# A nanobody against an SMI1/KNR4 family protein

Target, an SMI1/KNR4 family protein from Pirellulaceae: MTLRDDEILEVFRELPGHRGSSAAELDATEKLLGIKFPVQYREFMELDSNRLCIAEIAAPLSHLAKLHVCATELLERDGFEFRLQADDVVFAWDEIYAFLFFKADGSNDPATWMFNYNDSESDGKPVVISESLTGYFTDRLRQYLNLSWH

Starting nanobody: QVQLVESGGGSVQAGGSLRLSCAASGRTDSIKLTAWFRQAPGKERENVAVISLRTGRTYYAESVKGRFTISRDNAKNTVYLQMNSLKPEDTAVYYCAALEFPFPIFYSDDFVDYWGQGTQVTVSS

Computed backbone of the complex, before any changes:
Amino acid sequence: MTLRDDEILEVFRELPGHRGSSAAELDATEKLLGIKFPVQYREFMELDSNRLCIAEIAAPLSHLAKLHVCATELLERDGFEFRLQADDVVFAWDEIYAFLFFKADGSNDPATWMFNYNDSESDGKPVVISESLTGYFTDRLRQYLNLSWH
Amino acid sequence: QVQLVESGGGSVQAGGSLRLSCAASGRTDSIKLTAWFRQAPGKERENVAVISLRTGRTYYAESVKGRFTISRDNAKNTVYLQMNSLKPEDTAVYYCAALEFPFPIFYSDDFVDYWGQGTQVTVSS
Repeated sequence: MTLRDDEILEVFRELPGHRGSSAAELDATEKLLGIKFPVQYREFMELDSNRLCIAEIAAPLSHLAKLHVCATELLERDGFEFRLQADDVVFAWDEIYAFLFFKADGSNDPATWMFNYNDSESDGKPVVISESLTGYFTDRLRQYLNLSWH
Repeated sequence: QVQLVESGGGSVQAGGSLRLSCAASGRTDSIKLTAWFRQAPGKERENVAVISLRTGRTYYAESVKGRFTISRDNAKNTVYLQMNSLKPEDTAVYYCAALEFPFPIFYSDDFVDYWGQGTQVTVSS
């Protein structure tokens, strides 16, 4: 039986031992990157950025600037036409074949994009994998919680 | 704390083969990726191959693609690098590296959490 989205978030919020990012850490990262984080990104990271990192759902705040640089260099070195913009936040890496990003464009809950650079599967363009950050986090948390349930 | 120990290095004639091993010990359940890097004299250290310990997906530097194979034995906490058709330009110290998050290490070794001490590979013409 698959839990609904609000059930997943409720179960996640009830877990013990949350270790989230502070508002000060998020503010400092916004200043470093020259962007404003979406409200939903801040809320998930404040709740439990540590567990999100362990579950491979979101990278630590301290790595975001470097992830953007690495993704930019990958796109250039490997000859892809797509280019990241300064307001794109590379916030996760899906193993060794894709990076994930959202645009810090003032939306509270922007879409989540994936760029797959695996030679056999890439057409050189990013794709939307969720219409919202909330949807992305909920879907990945569902997978994480289902493993823990069993 | 994770410790990585490489073995299997040595000298070989061009066209020959070697198999490197990287044995991990300590708190190995946190490791997501294992990789091989190499550093030739006077050159920057470069990624050679990567393997995801959870999925088995691999990545290879273009210079070794088709000649080198990275593989794993999770029961032994060991990752291997099979090096075939060796060339003099493969001469280097080879390092095992481990990461606790699947970062893009083929552009930067700054994400590496643990390094081995390295093993010398020498390929003579």

The site includes a helical stretch of the target from His63 to Arg77, the strand residue Trp93, and loops carrying Glu56, Glu95, Ile96 and Tyr97. The binder's CDR3 lies against the helical stretch, while CDR1 and CDR2 meet the loops. Numbering is sequential along each chain, without an antibody scheme.

All structures and effects here are computed, not measured. Each round mutates the working design, the best binder predicted so far.

## CDR3 and the pocket beside target Trp93

Round 1. Binder Leu53 in CDR2 has no steady contact, while Phe101 in CDR3 touches target Cys53, Glu56 and Ala59. What follows from Leu53 to Arg with Phe101 to Tyr?

Prediction: A gain, and both mutations stay. Tyr101 packs against target Ala59, Pro60, His63, Leu67 and Trp93 and hydrogen-bonds to the Trp93 backbone. Arg53 makes no steady contact, so tyrosine is the likelier cause, though neither is tested alone.

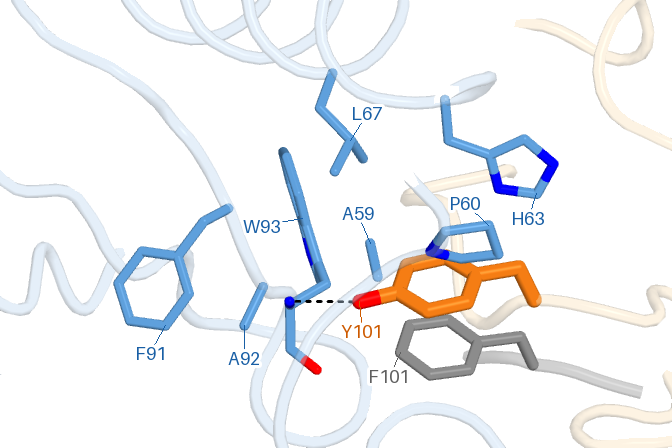
Phe101 to Tyr near target Pro60, His63 and Trp93, with the old side chain gray, the new one orange and target residues blue. These views use one predicted model apiece and draw its polar contacts as dashes; the description keeps to bonds found in a majority of the models.

Round 2. How does Tyr101 to Met fare, replacing the ring that lies against target Pro60, His63 and Trp93?

Prediction: The variant is a poorer predicted binder. Methionine touches only target Cys53, and its flexible chain probably fills the pocket less well.

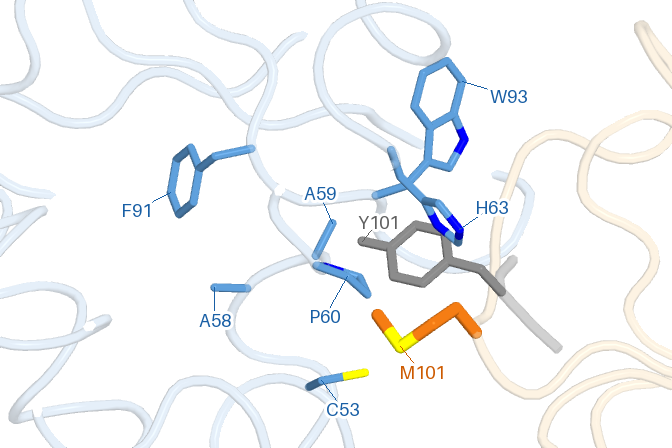
Tyr101 to Met near target Cys53, Pro60 and Trp93.

Round 3. What about Tyr101 to Ile in the same pocket?

Prediction: Another loss. The shorter, branched isoleucine also reaches only target Cys53, suggesting that hydrophobicity alone is insufficient.

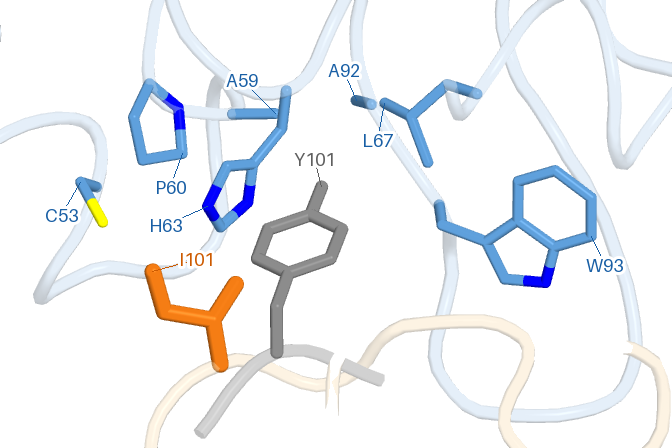
Tyr101 to Ile near target Cys53, His63 and Trp93.

Round 4. Tyr101 offers both a ring and a hydrogen bond to target Trp93. What does Tyr101 to Trp do?

Prediction: It brings a loss, so tyrosine stays. Tryptophan packs on target Cys53, Glu56, Ala58, Ala59 and Pro60 but misses His63, Leu67 and Trp93. The larger ring apparently fits differently.

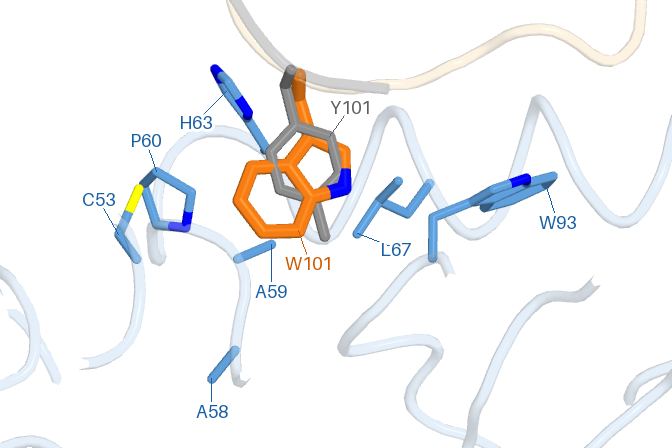
Tyr101 to Trp near target Cys53, Ala59 and Pro60.

## CDR3 and CDR1 across the helix and acidic loops

Round 5. Binder Tyr107 packs on target Leu74, Arg77 and Asp78, hydrogen-bonding to the latter two. How does Tyr107 to Glu compare?

Prediction: Predicted binding is about unchanged, and tyrosine is kept. Glutamate forms a salt bridge with target Arg77, perhaps offset by lost packing and the like charge of nearby target Glu73.

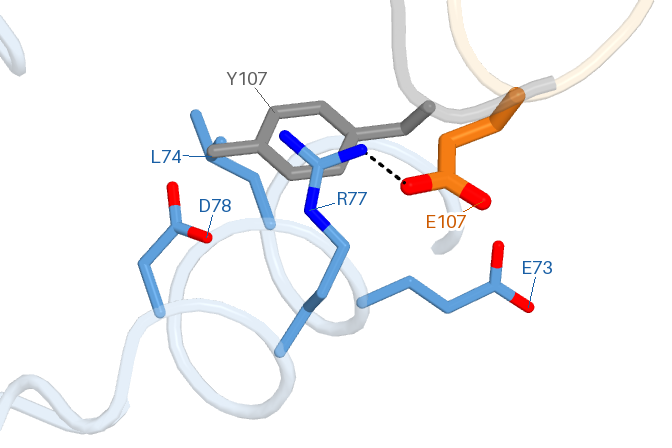
Tyr107 to Glu near target Glu73, Leu74 and Arg77.

Round 6. Binder Lys32 in CDR1 touches target Glu56 and hydrogen-bonds to the Ile54 backbone, while binder Pro102 grazes target Glu56, Trp93 and Glu95. What comes of Lys32 to Tyr with Pro102 to Tyr?

Prediction: The pair gives a predicted loss and is dropped. Tyr32 hydrogen-bonds to target Glu56 and Glu95, and Tyr102 to the Trp93 backbone. However, the binder shifts and its Tyr101 loses its own bond to that backbone, possibly through crowding.

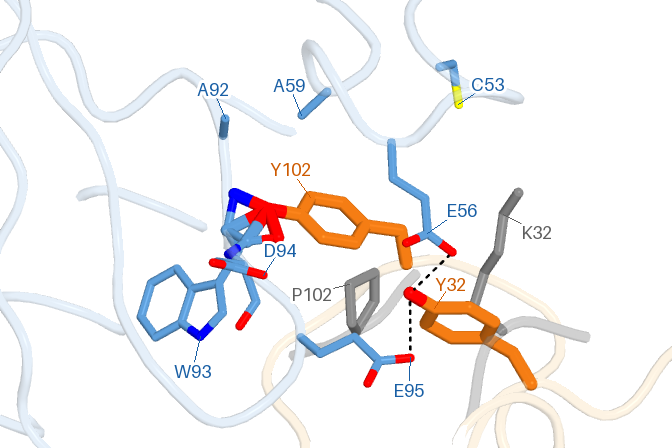
Pro102 to Tyr and Lys32 to Tyr near target Glu56, Trp93 and Glu95.

Round 7. What happens with Pro102 to Asn alone, at that lightly touching position?

Prediction: This is a better predicted binder and becomes the working design. Asparagine hydrogen-bonds to target Glu56 and packs on Trp93 and Glu95. A compact amide seems suited to these acidic surroundings, donating a hydrogen bond that proline cannot.

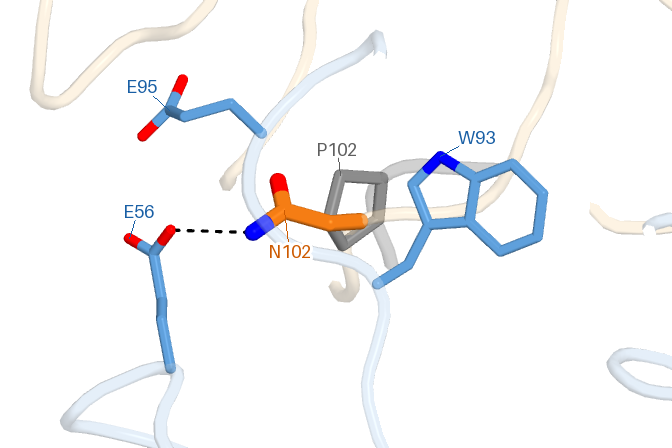
Pro102 to Asn near target Glu56, Trp93 and Glu95.

Round 8. Binder Leu33 in CDR1 just brushes target Ile96, and Tyr101 now packs on target Cys53, Ala59 and Pro60, with hydrogen bonds to the Ala59 and Trp93 backbones. How do Leu33 to Tyr and Tyr101 to Asp fare together?

Prediction: A large loss, and neither stays. Tyr33 packs on target Glu95 and Ile96, but Asp101 has no steady contact, and binder Arg54 loses its salt bridge to target Glu56. Emptying the pocket and adding negative charge near Glu56 may be responsible, though Tyr33 could contribute.

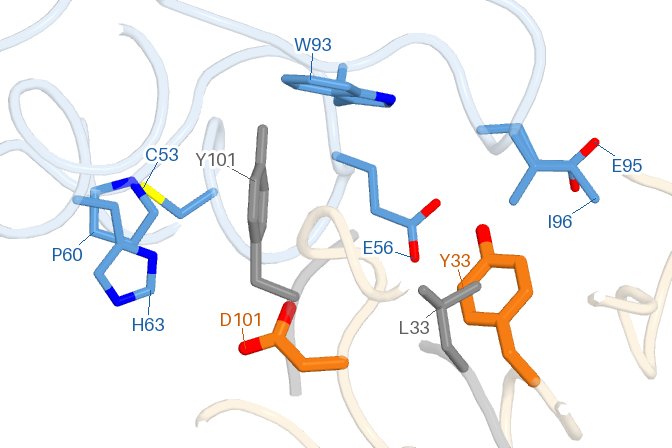
Tyr101 to Asp and Leu33 to Tyr near target Glu56, Pro60 and Ile96.

Round 9. Binder Phe103 rests on target Leu67. What is the effect of Phe103 to Ser?

Prediction: The predicted gain is large, and serine joins the working design. It only skims target Trp93 and Glu95, but binder Asp110 now packs on target Lys66, and binder Phe111 on target Leu67. Removing the ring may let CDR3 settle against the helix.

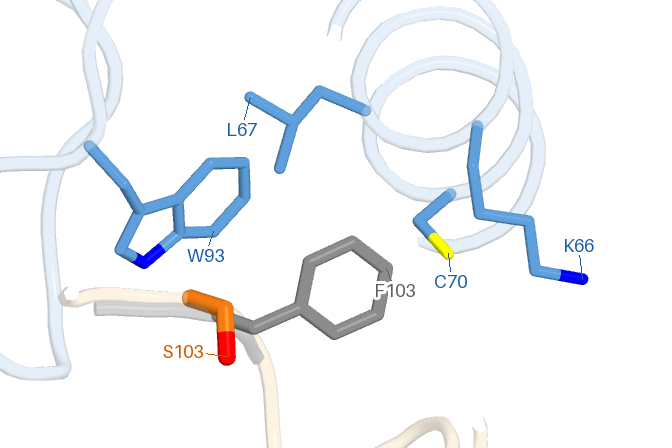
Phe103 to Ser near target Lys66, Leu67 and Trp93.

## CDR2 and CDR3 around the target's loops and helix

Round 10. Binder Ser52 in CDR2 hydrogen-bonds to target Glu95, and Ser103 lies lightly against target Trp93 and Glu95. What results from Ser52 to Leu with Ser103 to His?

Prediction: A large loss, so both serines remain. The complex cannot be modelled reliably, leaving no contacts to explain the result. Leucine cannot make serine's hydrogen bond and both replacements add bulk, so either could be responsible.

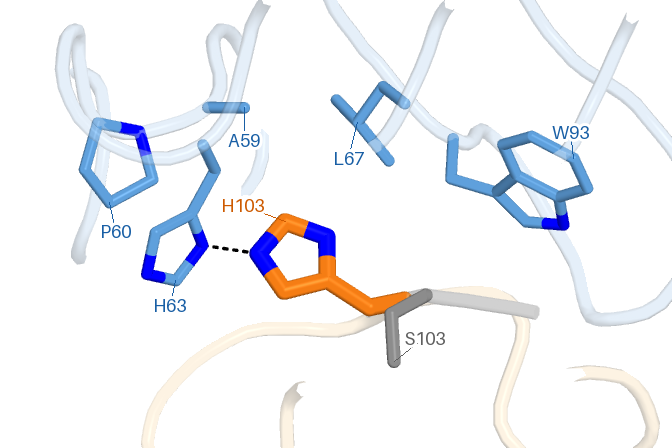
Ser103 to His near target His63, Leu67 and Trp93.

Round 11. Binder Tyr101 now touches target Cys53, Pro60 and His63, and binder Phe106 touches target Leu74, Ile96 and Tyr117. What do Tyr101 to Trp and Phe106 to Ile do?

Prediction: They make a much poorer predicted binder and are discarded. Trp101 keeps the same partners, while Ile106 retains only target Tyr117. Lost packing at 106 plausibly matters, but tryptophan alone was already unfavorable in round 4.

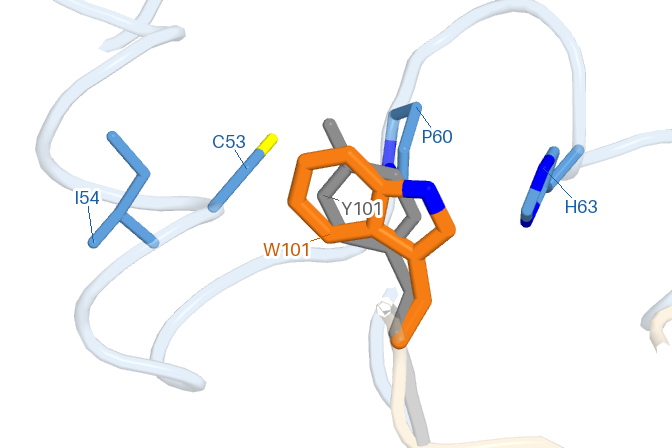
Tyr101 to Trp near target Cys53, Pro60 and His63.

Round 12. On the CDR2 side, binder Val50 packs on target Ile96, and Tyr59 on both Ile96 and Tyr97. How does Val50 to Tyr with Tyr59 to Gln turn out?

Prediction: The loss is large, and the working design stands. Both new residues touch target Ile96, but Gln59 misses Tyr97, and binder Phe106 leaves target Leu74 and Ile96. Extra bulk at 50, the missing ring at 59, or both may disrupt this hydrophobic cluster.

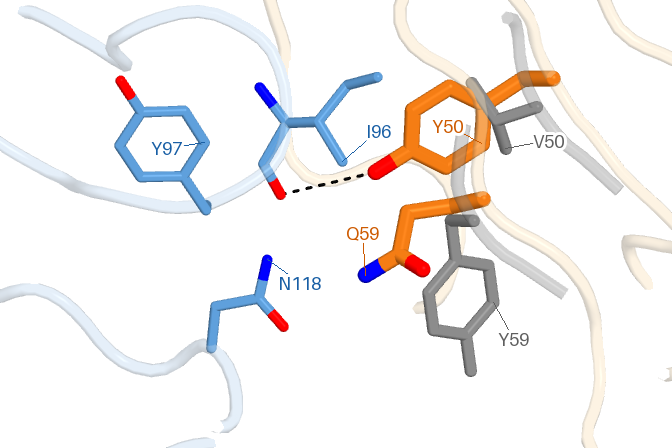
Tyr59 to Gln and Val50 to Tyr near target Ile96 and Tyr97.

Round 13. Binder Tyr59 covers target Ile96 and Tyr97, while Leu99 in CDR3 lacks steady contacts. What follows from Tyr59 to Phe with Leu99 to Ala?

Prediction: A gain, and both carry forward. Phe59 keeps the same partners, Ala99 has no steady contact, and binder Phe106 adds target Tyr97. The cluster may tighten, but the contacts do not show which mutation helps.

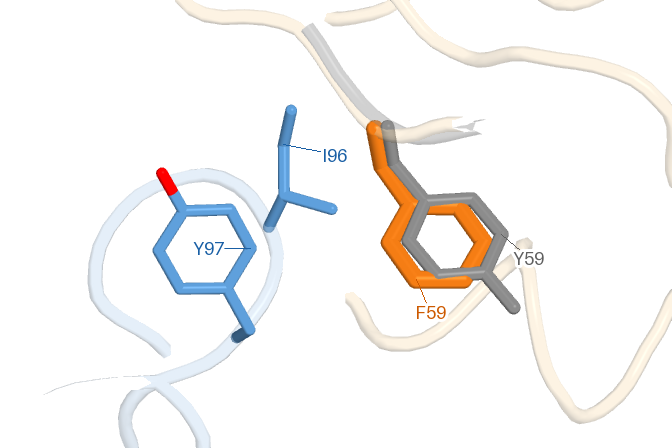
Tyr59 to Phe near target Ile96 and Tyr97.

Round 14. What does Val50 to Leu alone do, where valine meets target Ile96?

Prediction: It gives a predicted loss, so valine stays. Leucine still touches Ile96, but binder Phe106 loses target Leu74, Ile96 and Tyr97. As in round 12, a larger residue at 50 seems to displace Phe106.

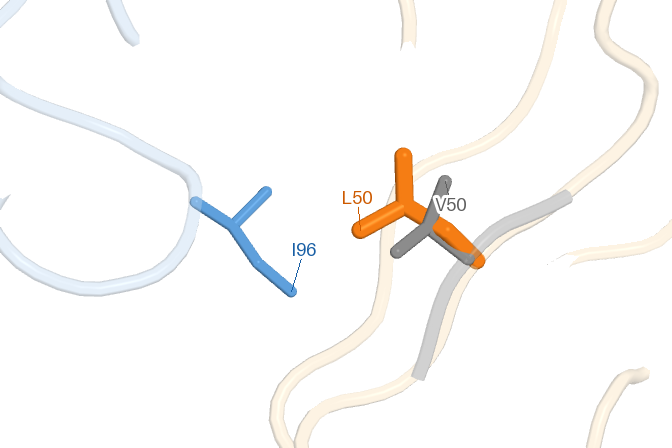
Val50 to Leu beside target Ile96.

Round 15. Binder Thr58 in CDR2 grazes target Ile96 and Tyr97, and Asp110 in CDR3 forms a salt bridge with target Lys66. How do Thr58 to Val and Asp110 to Gln compare?

Prediction: There is no clear change, and neither is adopted. Val58 stays peripheral, and Gln110 packs on Lys66 without the salt bridge. That charge pair may matter little, unless valine compensates.

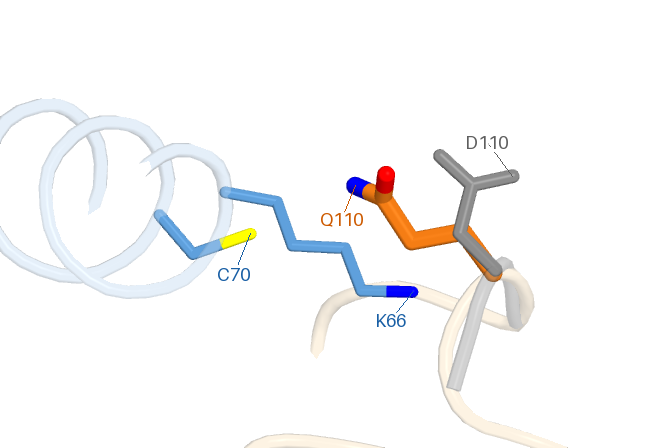
Asp110 to Gln near target Lys66 and Cys70.

Round 16. With binder Tyr101 against target Cys53, Pro60 and His63, what does Tyr101 to Leu do?

Prediction: The result is a poorer predicted binder, and tyrosine remains. Leucine keeps target Pro60 and His63 but loses Cys53, apparently spanning less of the pocket.

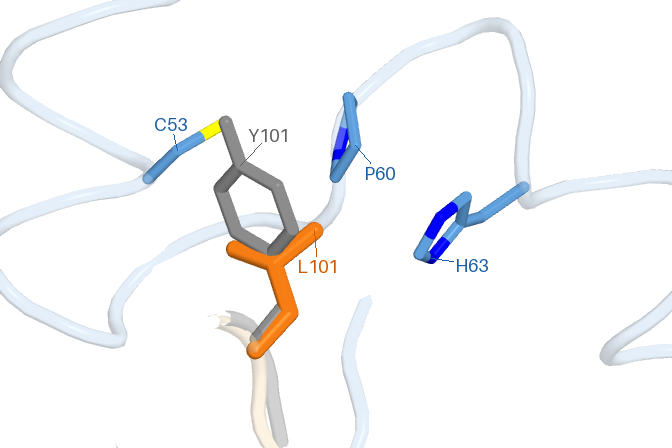
Tyr101 to Leu near target Cys53, Pro60 and His63.

## The whole interface

The best design comes from round 13 and carries Leu53 to Arg, Tyr59 to Phe, Leu99 to Ala, Phe101 to Tyr, Pro102 to Asn and Phe103 to Ser. It is a far better predicted binder than the start, with a confidently modelled interface.

Final sequence: QVQLVESGGGSVQAGGSLRLSCAASGRTDSIKLTAWFRQAPGKERENVAVISRRTGRTFYAESVKGRFTISRDNAKNTVYLQMNSLKPEDTAVYYCAAAEYNSPIFYSDDFVDYWGQGTQVTVSS

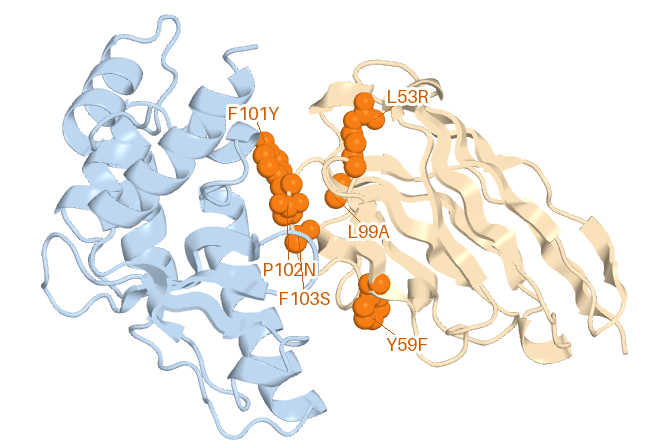
The final complex, with the target pale blue, the binder pale orange and side chains that differ from the start as orange spheres.

In CDR3, the predictions favor tyrosine at binder position 101 against target Cys53, Pro60 and His63, a compact hydrogen-bond donor at 102 for target Glu56, and a small residue at 103. Binder Pro104, Tyr107 and Phe111 cover the target helix, although glutamate does about as well at 107.

Around target Ile96 and Tyr97, the favored arrangement has valine at binder position 50 and aromatic rings at 59 and 106. Binder Lys32, Ser52, Arg54 and Thr55 supply positive charge or hydrogen bonds near target Glu56 and Glu95, though none is tested alone.

The predictions argue against extra bulk at binder positions 50 and 103, and against replacing Tyr101 with an aliphatic residue, tryptophan or, less certainly, an acid.